Biochemist: What is the target, and where is the site?

Structural biologist: It is a SnoaL-like domain-containing protein from Aeromicrobium, possibly just one domain of it. The site spans strands, helices and loops, mixing hydrophobic and charged side chains. All structures and binding effects here come from prediction, not laboratory measurement.

Biochemist: The target sequence is: MTDDLHARIDRLERHELARSMAAAYAVTVDEGDPARIAALFAPDGTLTIPSGTLQGREEIAAFYAERVADADRRHFVTNVATHATDSATTISVSAYFLYTSREPDRSALGWGRYDDLIDASRTTPLLLAKTITPAVFTDLEEGWPS

Our first template, an 81-residue minibinder, is: MRKEEMEELQRKFNRELNEIFEKFGGTPEFMKYADELAKEVRKEIKEVREEIKKNPDSEDLREFLRFLRRILFELQAPKMA

Co-folded model of the target and the binder:
């Protein structure tokens, strides 16, 4: 019984660590520091987007460094679910995201989903892989108020 | 706007979209080139919307608008990363 309870608690903690990464990614991406965003990934972690797959922290940081610096962006992550994998310390996470932006001359809205693999073997989790599948992106005619 | 003009722009944007993905897909530089083409696509969207106001029953214009929005999505969706 006691060993079974410890195993249950360990599993719950790993799932919570993995779930917490959904919010951490959103906050970190919105802050906009490419090095901090890349640090969320394992050293050989991957980011897959429709334009291709970025391999490792250097490519990921370079991608975010090319972004427009004066956009006010917010990511909102919802419908977060976690699932066990064949590894005791690797957790699969799925979520929806809502993306908003206000740039000097345009505003945008979009949504899609994340499918992530999280290394939750330590108290600071890392992204082994993040796949971003956009579904909708649009410019807003009226725009966000300034 | 004439149907032939719309068809020419469809071929142009398809070709340019494919070139950007082929040459720069999976690279950090992708968004630079995607943003440049997106400016042209946004201009056409604006013009087509004005044409639709004049010809609200034109299926050709509505199909062209759907096409342009698809191209814009492909070019700009990576911004949501």
């Amino acid at each position: 019984m006691t060993d079974d309870l410890h195993a249950r608690i360990d599993r719950l903690e790993r799932h919570e660590l993995a779930r917490s990464m959904a919010a951490a990614y959103a906050v970190t991406v919105d802050e906009g520091d490419p090095a901090r965003i890349a640090a969320l990934f394992a050293p050989d972690g991957t980011l897959t987007i429709p334009s291709g797959t970025l391999q490792g922290r250097e490519e990921i940081a370079a991608f975010y460094a090319e972004r427009v610096a004066d956009a006010d962006r917010r990511h909102f992550v919802t419908n977060v679910a976690t699932h066990a994998t064949d590894s005791a310390t690797t957790i699969s996470v799925s979520a929806y995201f809502l993306y908003t932006s206000r740039e000097p001359d345009r505003s945008a809205l979009g949504w899609g989903r994340y499918d992530d693999l999280i290394d939750a073997s330590r108290t600071t989790p890392l992204l082994l892989a993040k796949t971003i599948t956009p579904a909708v992106f649009t410019d807003l005619e009226e725009g966000w108020p300034s | 706007m004439r149907k032939e003009e719309m068809e020419e722009l469809q071929r142009k944007f398809n070709r340019e979209l494919n070139e950007i993905f082929e040459k720069f897909g999976g690279t950090p530089e992708f968004m630079k080139y995607a943003d440049e083409l997106a400016k042209e696509v946004r201009k056409e969207i604006k013009e087509v919307r004005e044409e639709i106001k004049k010809n609200p029953d034109s299926e050709d214009l509505r199909e062209f608008l759907r096409f342009l929005r698809r191209i814009l999505f492909e070019l700009q969706a990576p911004k949501m990363a």

Each variant changes the template, the best binder so far. What do Phe30 to Arg, Asp35 to Gln and Phe73 to Thr do to binding?

Structural biologist: They are predicted to weaken it, so the template stays. Thr73 loses the ring's packing on target Pro134 and Ala135. Arg30 trades target Ser51 for a salt bridge with Glu66, and the binder shifts.

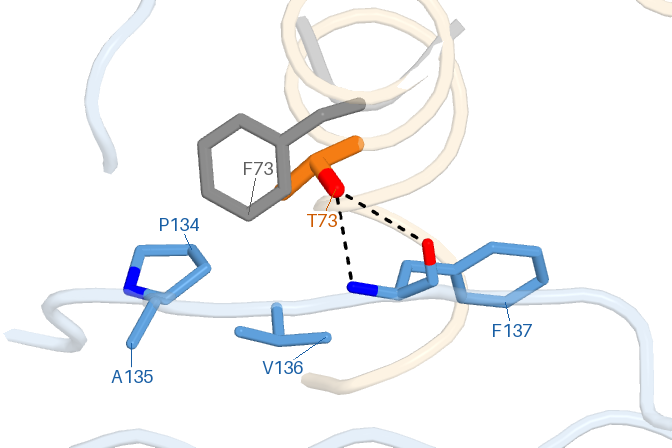
Phe73 to Thr beside target Pro134 to Phe137, with the old side chain gray, the new orange and the target blue. The close-ups each come from a single predicted structure, whose polar contacts are dashed; only those that persist from model to model count as bonds in the text.

Biochemist: Evaluate Phe21 to Thr, Arg49 to Met and Lys79 to Arg.

Structural biologist: This variant probably underperforms the template. Arg79 adds packing on target Phe137, but little Thr21 loses target Ser51, and neutral Met49 cannot keep the salt bridge with target Glu141.

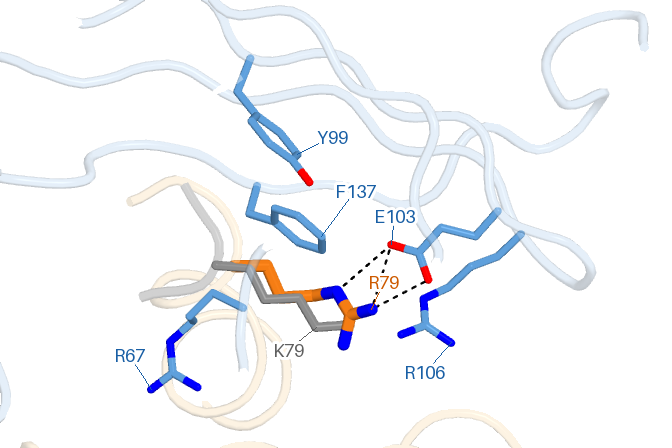
Lys79 to Arg near target Glu103, Arg106 and Phe137.

Biochemist: Would Pro28 to Tyr, Phe30 to Tyr and Arg49 to Pro make the binder better?

Structural biologist: Probably not; it looks worse. Both tyrosines retain their predecessors' contacts, but the bridge to target Glu141 disappears again, and proline may distort the binder's second helix.

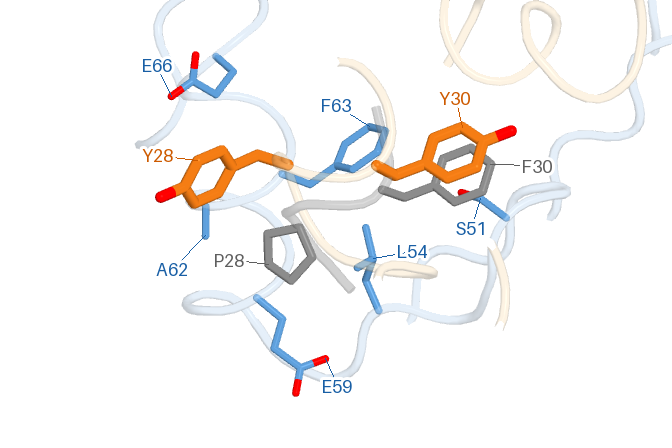
Pro28 to Tyr and Phe30 to Tyr near target Ser51, Ala62 and Phe63.

Biochemist: How do Phe21 to Tyr, Lys39 to Glu and Gln76 to Met affect binding?

Structural biologist: They strengthen predicted binding, and this becomes the template. Lys39 had no steady partner, whereas Glu39 pairs with target Arg106. Tyr21 still meets target Ser51, and Met76 offers target Phe137 a greasier neighbour. Any of them may contribute.

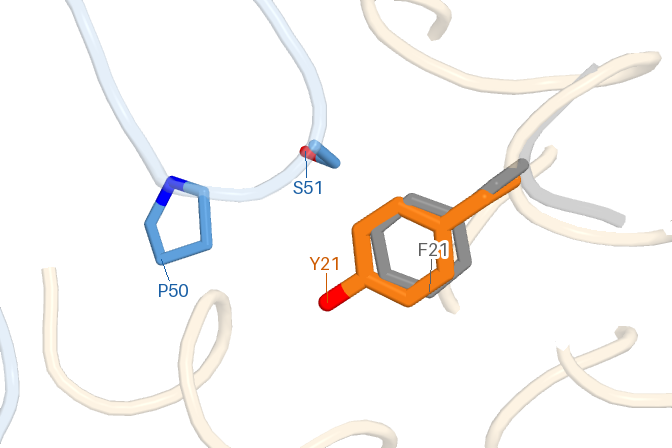
Phe21 to Tyr beside target Pro50 and Ser51.

Biochemist: How does a variant with Phe30 to Arg, Met76 to Gln and Lys79 to Glu compare?

Structural biologist: It probably falls short of the template. Glu79 bridges to target Arg106 but sits near the like charge of target Glu103. The binder shifts, losing Glu39's salt bridge and Gly26's backbone hydrogen bond with target Ser51.

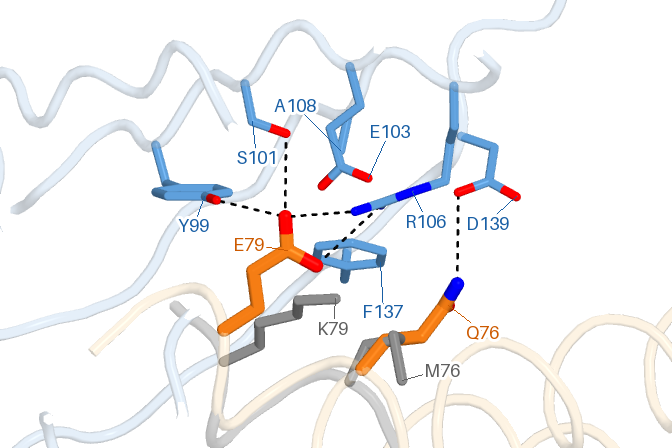
Lys79 to Glu and Met76 to Gln near target Glu103, Arg106 and Phe137.

Biochemist: Would Arg42 to His, Phe73 to Gln and Lys79 to Ile help?

Structural biologist: Probably not; it looks far worse. The salt bridges from 42 and 79 to target Asp139 and Glu103 vanish. Gln73 hydrogen-bonds to the target backbone but packs only against Val136, apparently a poor substitute for a broad ring.

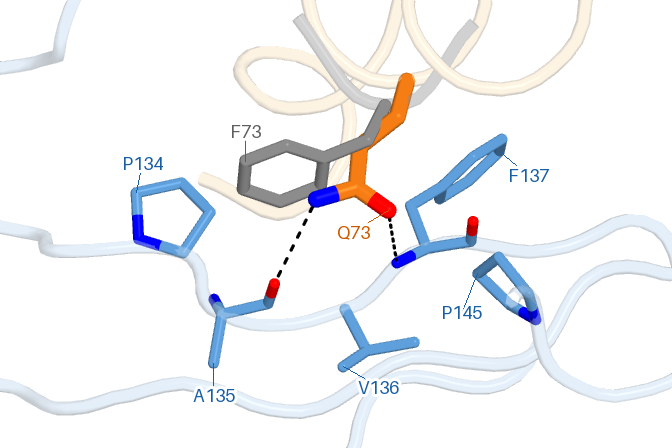
Phe73 to Gln beside target Pro134 to Phe137.

Biochemist: What happens to binding with Tyr21 to Phe, Arg42 to Tyr and Pro78 to Tyr?

Structural biologist: It is predicted to weaken. Phe21 keeps its contact, and Tyr42 lies against target Arg106 and Asp139 without arginine's salt bridge. Tyr78 gives up proline's packing on target Ser51 and only grazes other residues, perhaps unsettling the binder's tail.

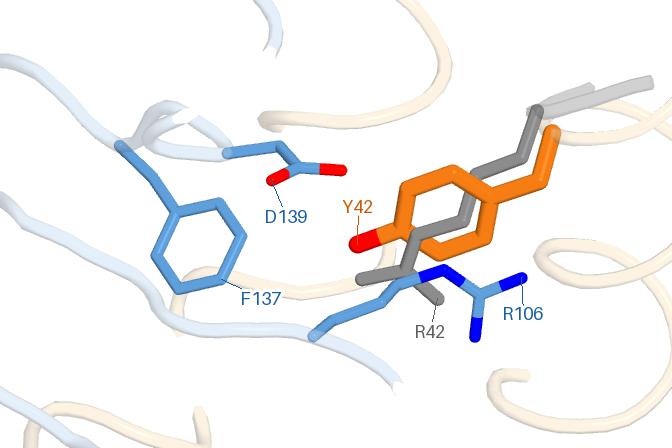
Arg42 to Tyr near target Arg106 and Asp139.

Biochemist: Evaluate Pro28 to Val, Glu39 to Tyr and Lys79 to Tyr.

Structural biologist: They probably underperform the template. The tyrosines forfeit salt bridges with target Arg106 and Glu103, while Val28 keeps target Ala62 but loses Glu66.

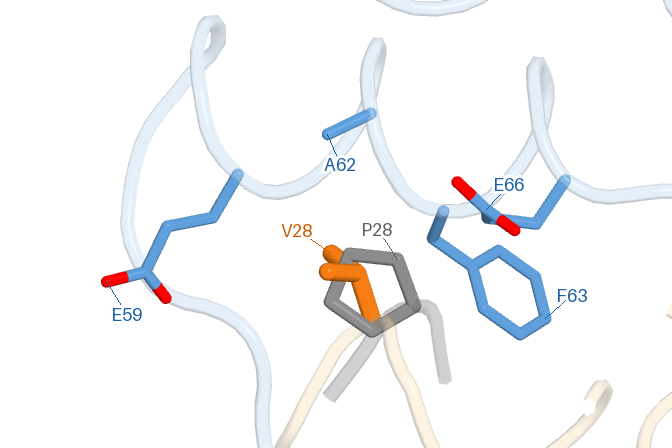
Pro28 to Val near target Ala62 and Glu66.

Biochemist: Would Gly25 to Val, Pro28 to Asn and Ala77 to Leu be an improvement?

Structural biologist: Probably not; the prediction is much worse. Val25 gains packing on target Ser51, Asn28 loses target Glu66, and Leu77 keeps alanine's partners. That hardly explains the drop; the binder's loop may depend on glycine's freedom and proline's rigidity.

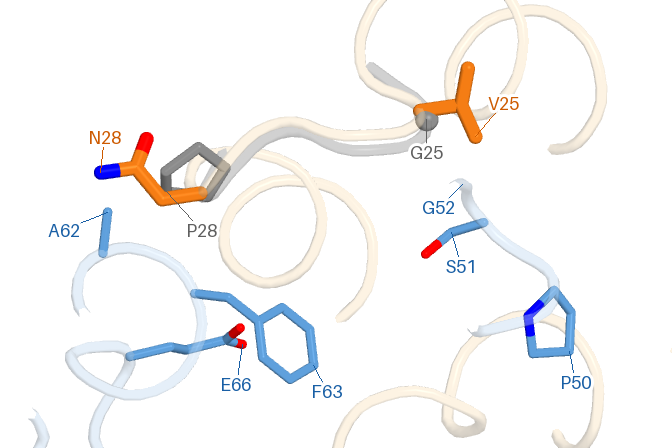
Pro28 to Asn and Gly25 to Val near target Ser51 and Ala62.

Biochemist: What do Arg42 to Phe, Ala77 to Gly and Lys79 to Ala do?

Structural biologist: Nothing notable; predicted binding holds steady, and the template stays. Phe42 packs against target Arg106 and Asp139, while 77 and 79 make only glancing contact. The salt bridges from 42 and 79 seem dispensable here.

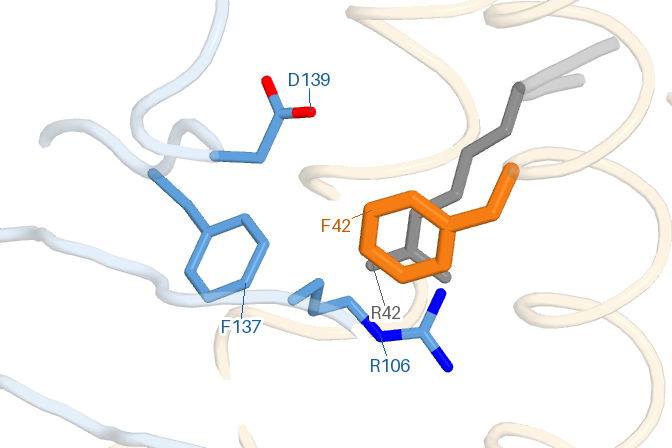
Arg42 to Phe near target Arg106 and Asp139.

Biochemist: How do Phe30 to Leu, Arg49 to Met and Ala81 to Asp compare with the template?

Structural biologist: They probably do worse. Asp81 gains a salt bridge with target Arg73, but Leu30 and Met49 lose their hold on target Ser51 and Glu141. Placing a charge beside target Phe63 and Tyr64 may also be costly.

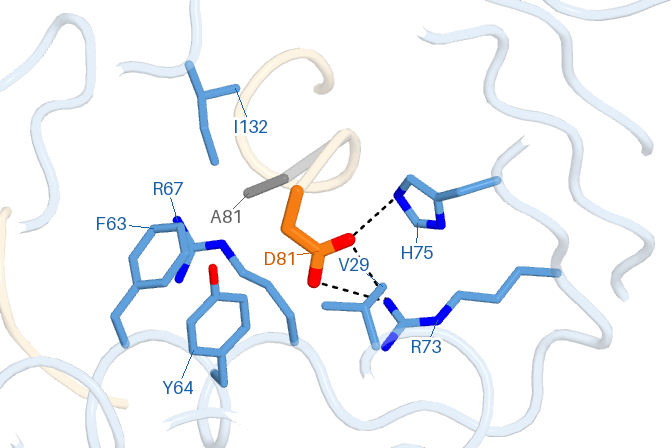
Ala81 to Asp near target Phe63, Tyr64 and Arg73.

Biochemist: Would Pro28 to Val, Arg42 to Tyr and Ala81 to Trp improve the binder?

Structural biologist: Probably not; it looks far worse. Trp81 reaches target Ile49, Pro50 and Ile132, but binder Gly26 and Phe30 lose their contacts with target Ser51. The bulky ring may crowd the site.

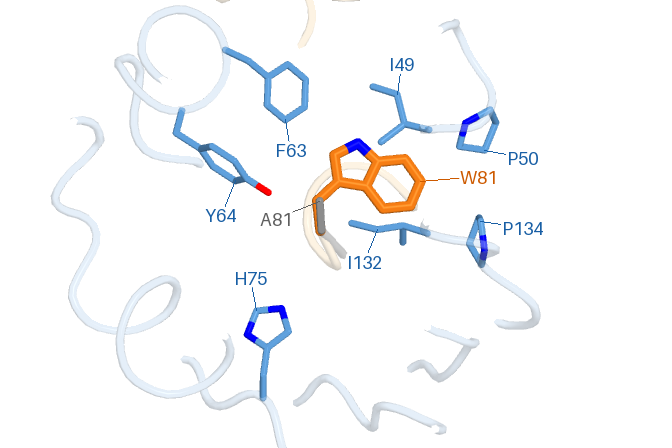
Ala81 to Trp near target Ile49, Pro50 and Ile132.

Biochemist: What do Met76 to Tyr, Met80 to Tyr and Ala81 to Gln do to binding?

Structural biologist: They are predicted to weaken it greatly. No reliable placement emerges, so new contacts are unknown. Met80 had nestled among target Phe97, Tyr99, Gly110, Pro134 and Phe137, where a rigid ring may not fit.

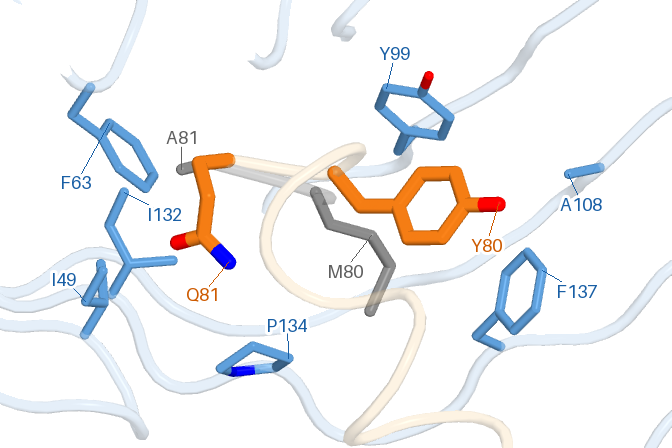
Ala81 to Gln and Met80 to Tyr with target Phe63, Tyr99 and Phe137.

Biochemist: Evaluate Arg42 to Gln, Phe73 to His and Ala81 to Gly.

Structural biologist: They probably fall far below the template. His73 loses target Pro134 and Ala135, and Gly81 has no methyl to set against target Phe63. Gln42 hydrogen-bonds to target Arg106, which loses its bridge with binder Glu39.

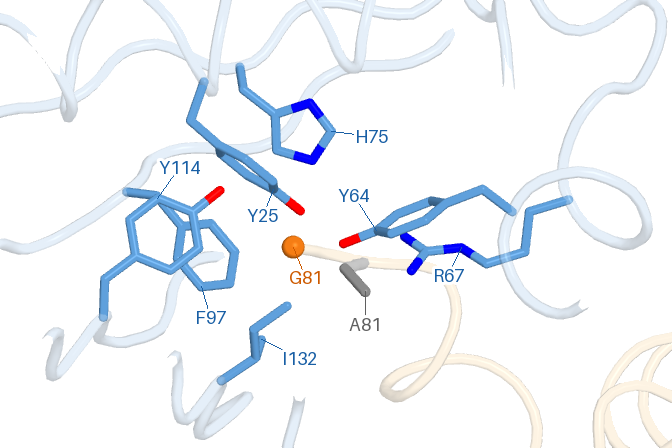
Ala81 to Gly near target Tyr25, His75 and Tyr114.

Biochemist: Would Lys32 to Arg, Arg42 to Tyr and Lys79 to Gly make it better?

Structural biologist: Probably, yes, and this becomes the template. Arg32 bridges to target Glu66, where lysine had no steady partner. Tyr42 removes a positive charge beside target Arg106, and Gly79 surrenders the bridge to target Glu103. Tyr42 also appeared in poorer variants, so its value may depend on the accompanying changes.

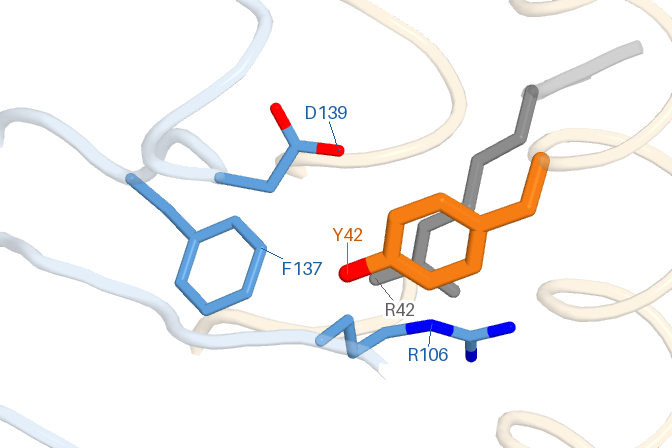
Arg42 to Tyr beside target Arg106, Phe137 and Asp139.

Biochemist: How do Arg66 to Met, Pro78 to Ser and Met80 to Pro affect binding?

Structural biologist: Predicted binding drops sharply. Position 66 has no steady contact either way, and Ser78 adds hydrogen bonds to target Ser51. Pro80 loses target Phe97, Gly110, Trp111 and Pro134, plausibly leaving methionine's pocket underfilled.

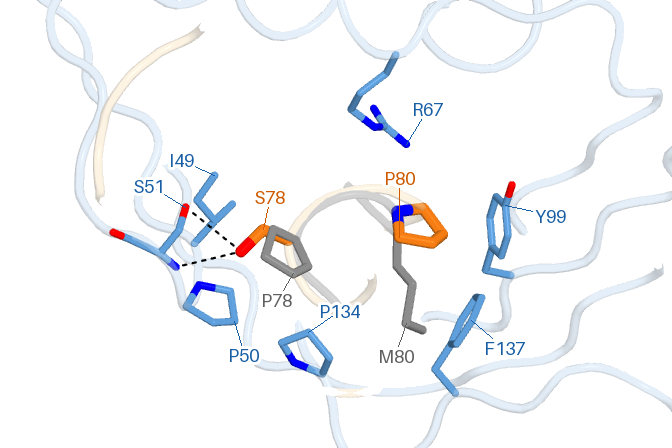
Met80 to Pro and Pro78 to Ser near target Ser51, Tyr99 and Phe137.

Biochemist: Evaluate Met31 to Leu, Asp35 to Asn and Ala77 to Gly.

Structural biologist: This probably outperforms the template and replaces it. Leu31 extends methionine's packing on target Phe63 to Glu66 and Arg67. Asn35 removes a negative charge near target Glu66, which may help, while Gly77 merely brushes target Pro134.

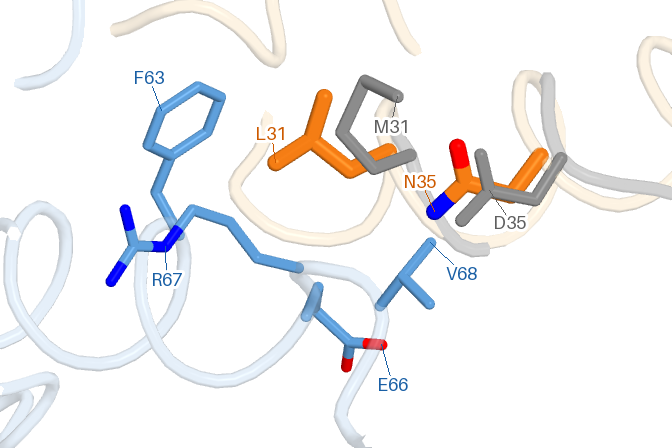
Met31 to Leu and Asp35 to Asn near target Phe63, Glu66 and Arg67.

Biochemist: Which design is best overall?

Structural biologist: That last variant, predicted to be far better than the start, with a confidently modelled interface. Its sequence is: MRKEEMEELQRKFNRELNEIYEKFGGTPEFLRYANELAEEVYKEIKEVREEIKKNPDSEDLREFLRFLRRILFELMGPGMA

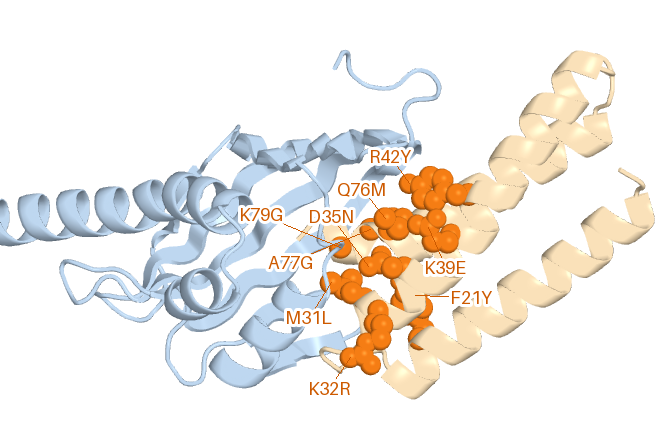
The final complex, target pale blue and binder pale orange, with changed side chains as orange spheres.

Biochemist: What does this target want from a binder?

Structural biologist: The predictions favor flexible, hydrophobic Met80 among the target's aromatic strand residues, small Ala81 against target Phe63, and Phe73 across target Pro134 to Phe137, with Met76 nearby. They favor aromatics at 21 and 30 and the Gly25, Gly26, Pro28 loop around target Ser51 and Ala62, plus Leu31 on target Phe63. Binder Arg32, Glu39 and Arg49 complement target Glu66, Arg106 and Asp139, respectively. Position 42 accepts an aromatic ring, and 77 and 79 tolerate glycine.

The predictions discourage polar replacements at 73, bulk or charge at 81, and giving up Met80, Pro28 or Arg49. Since changes came in groups, each single preference remains an inference.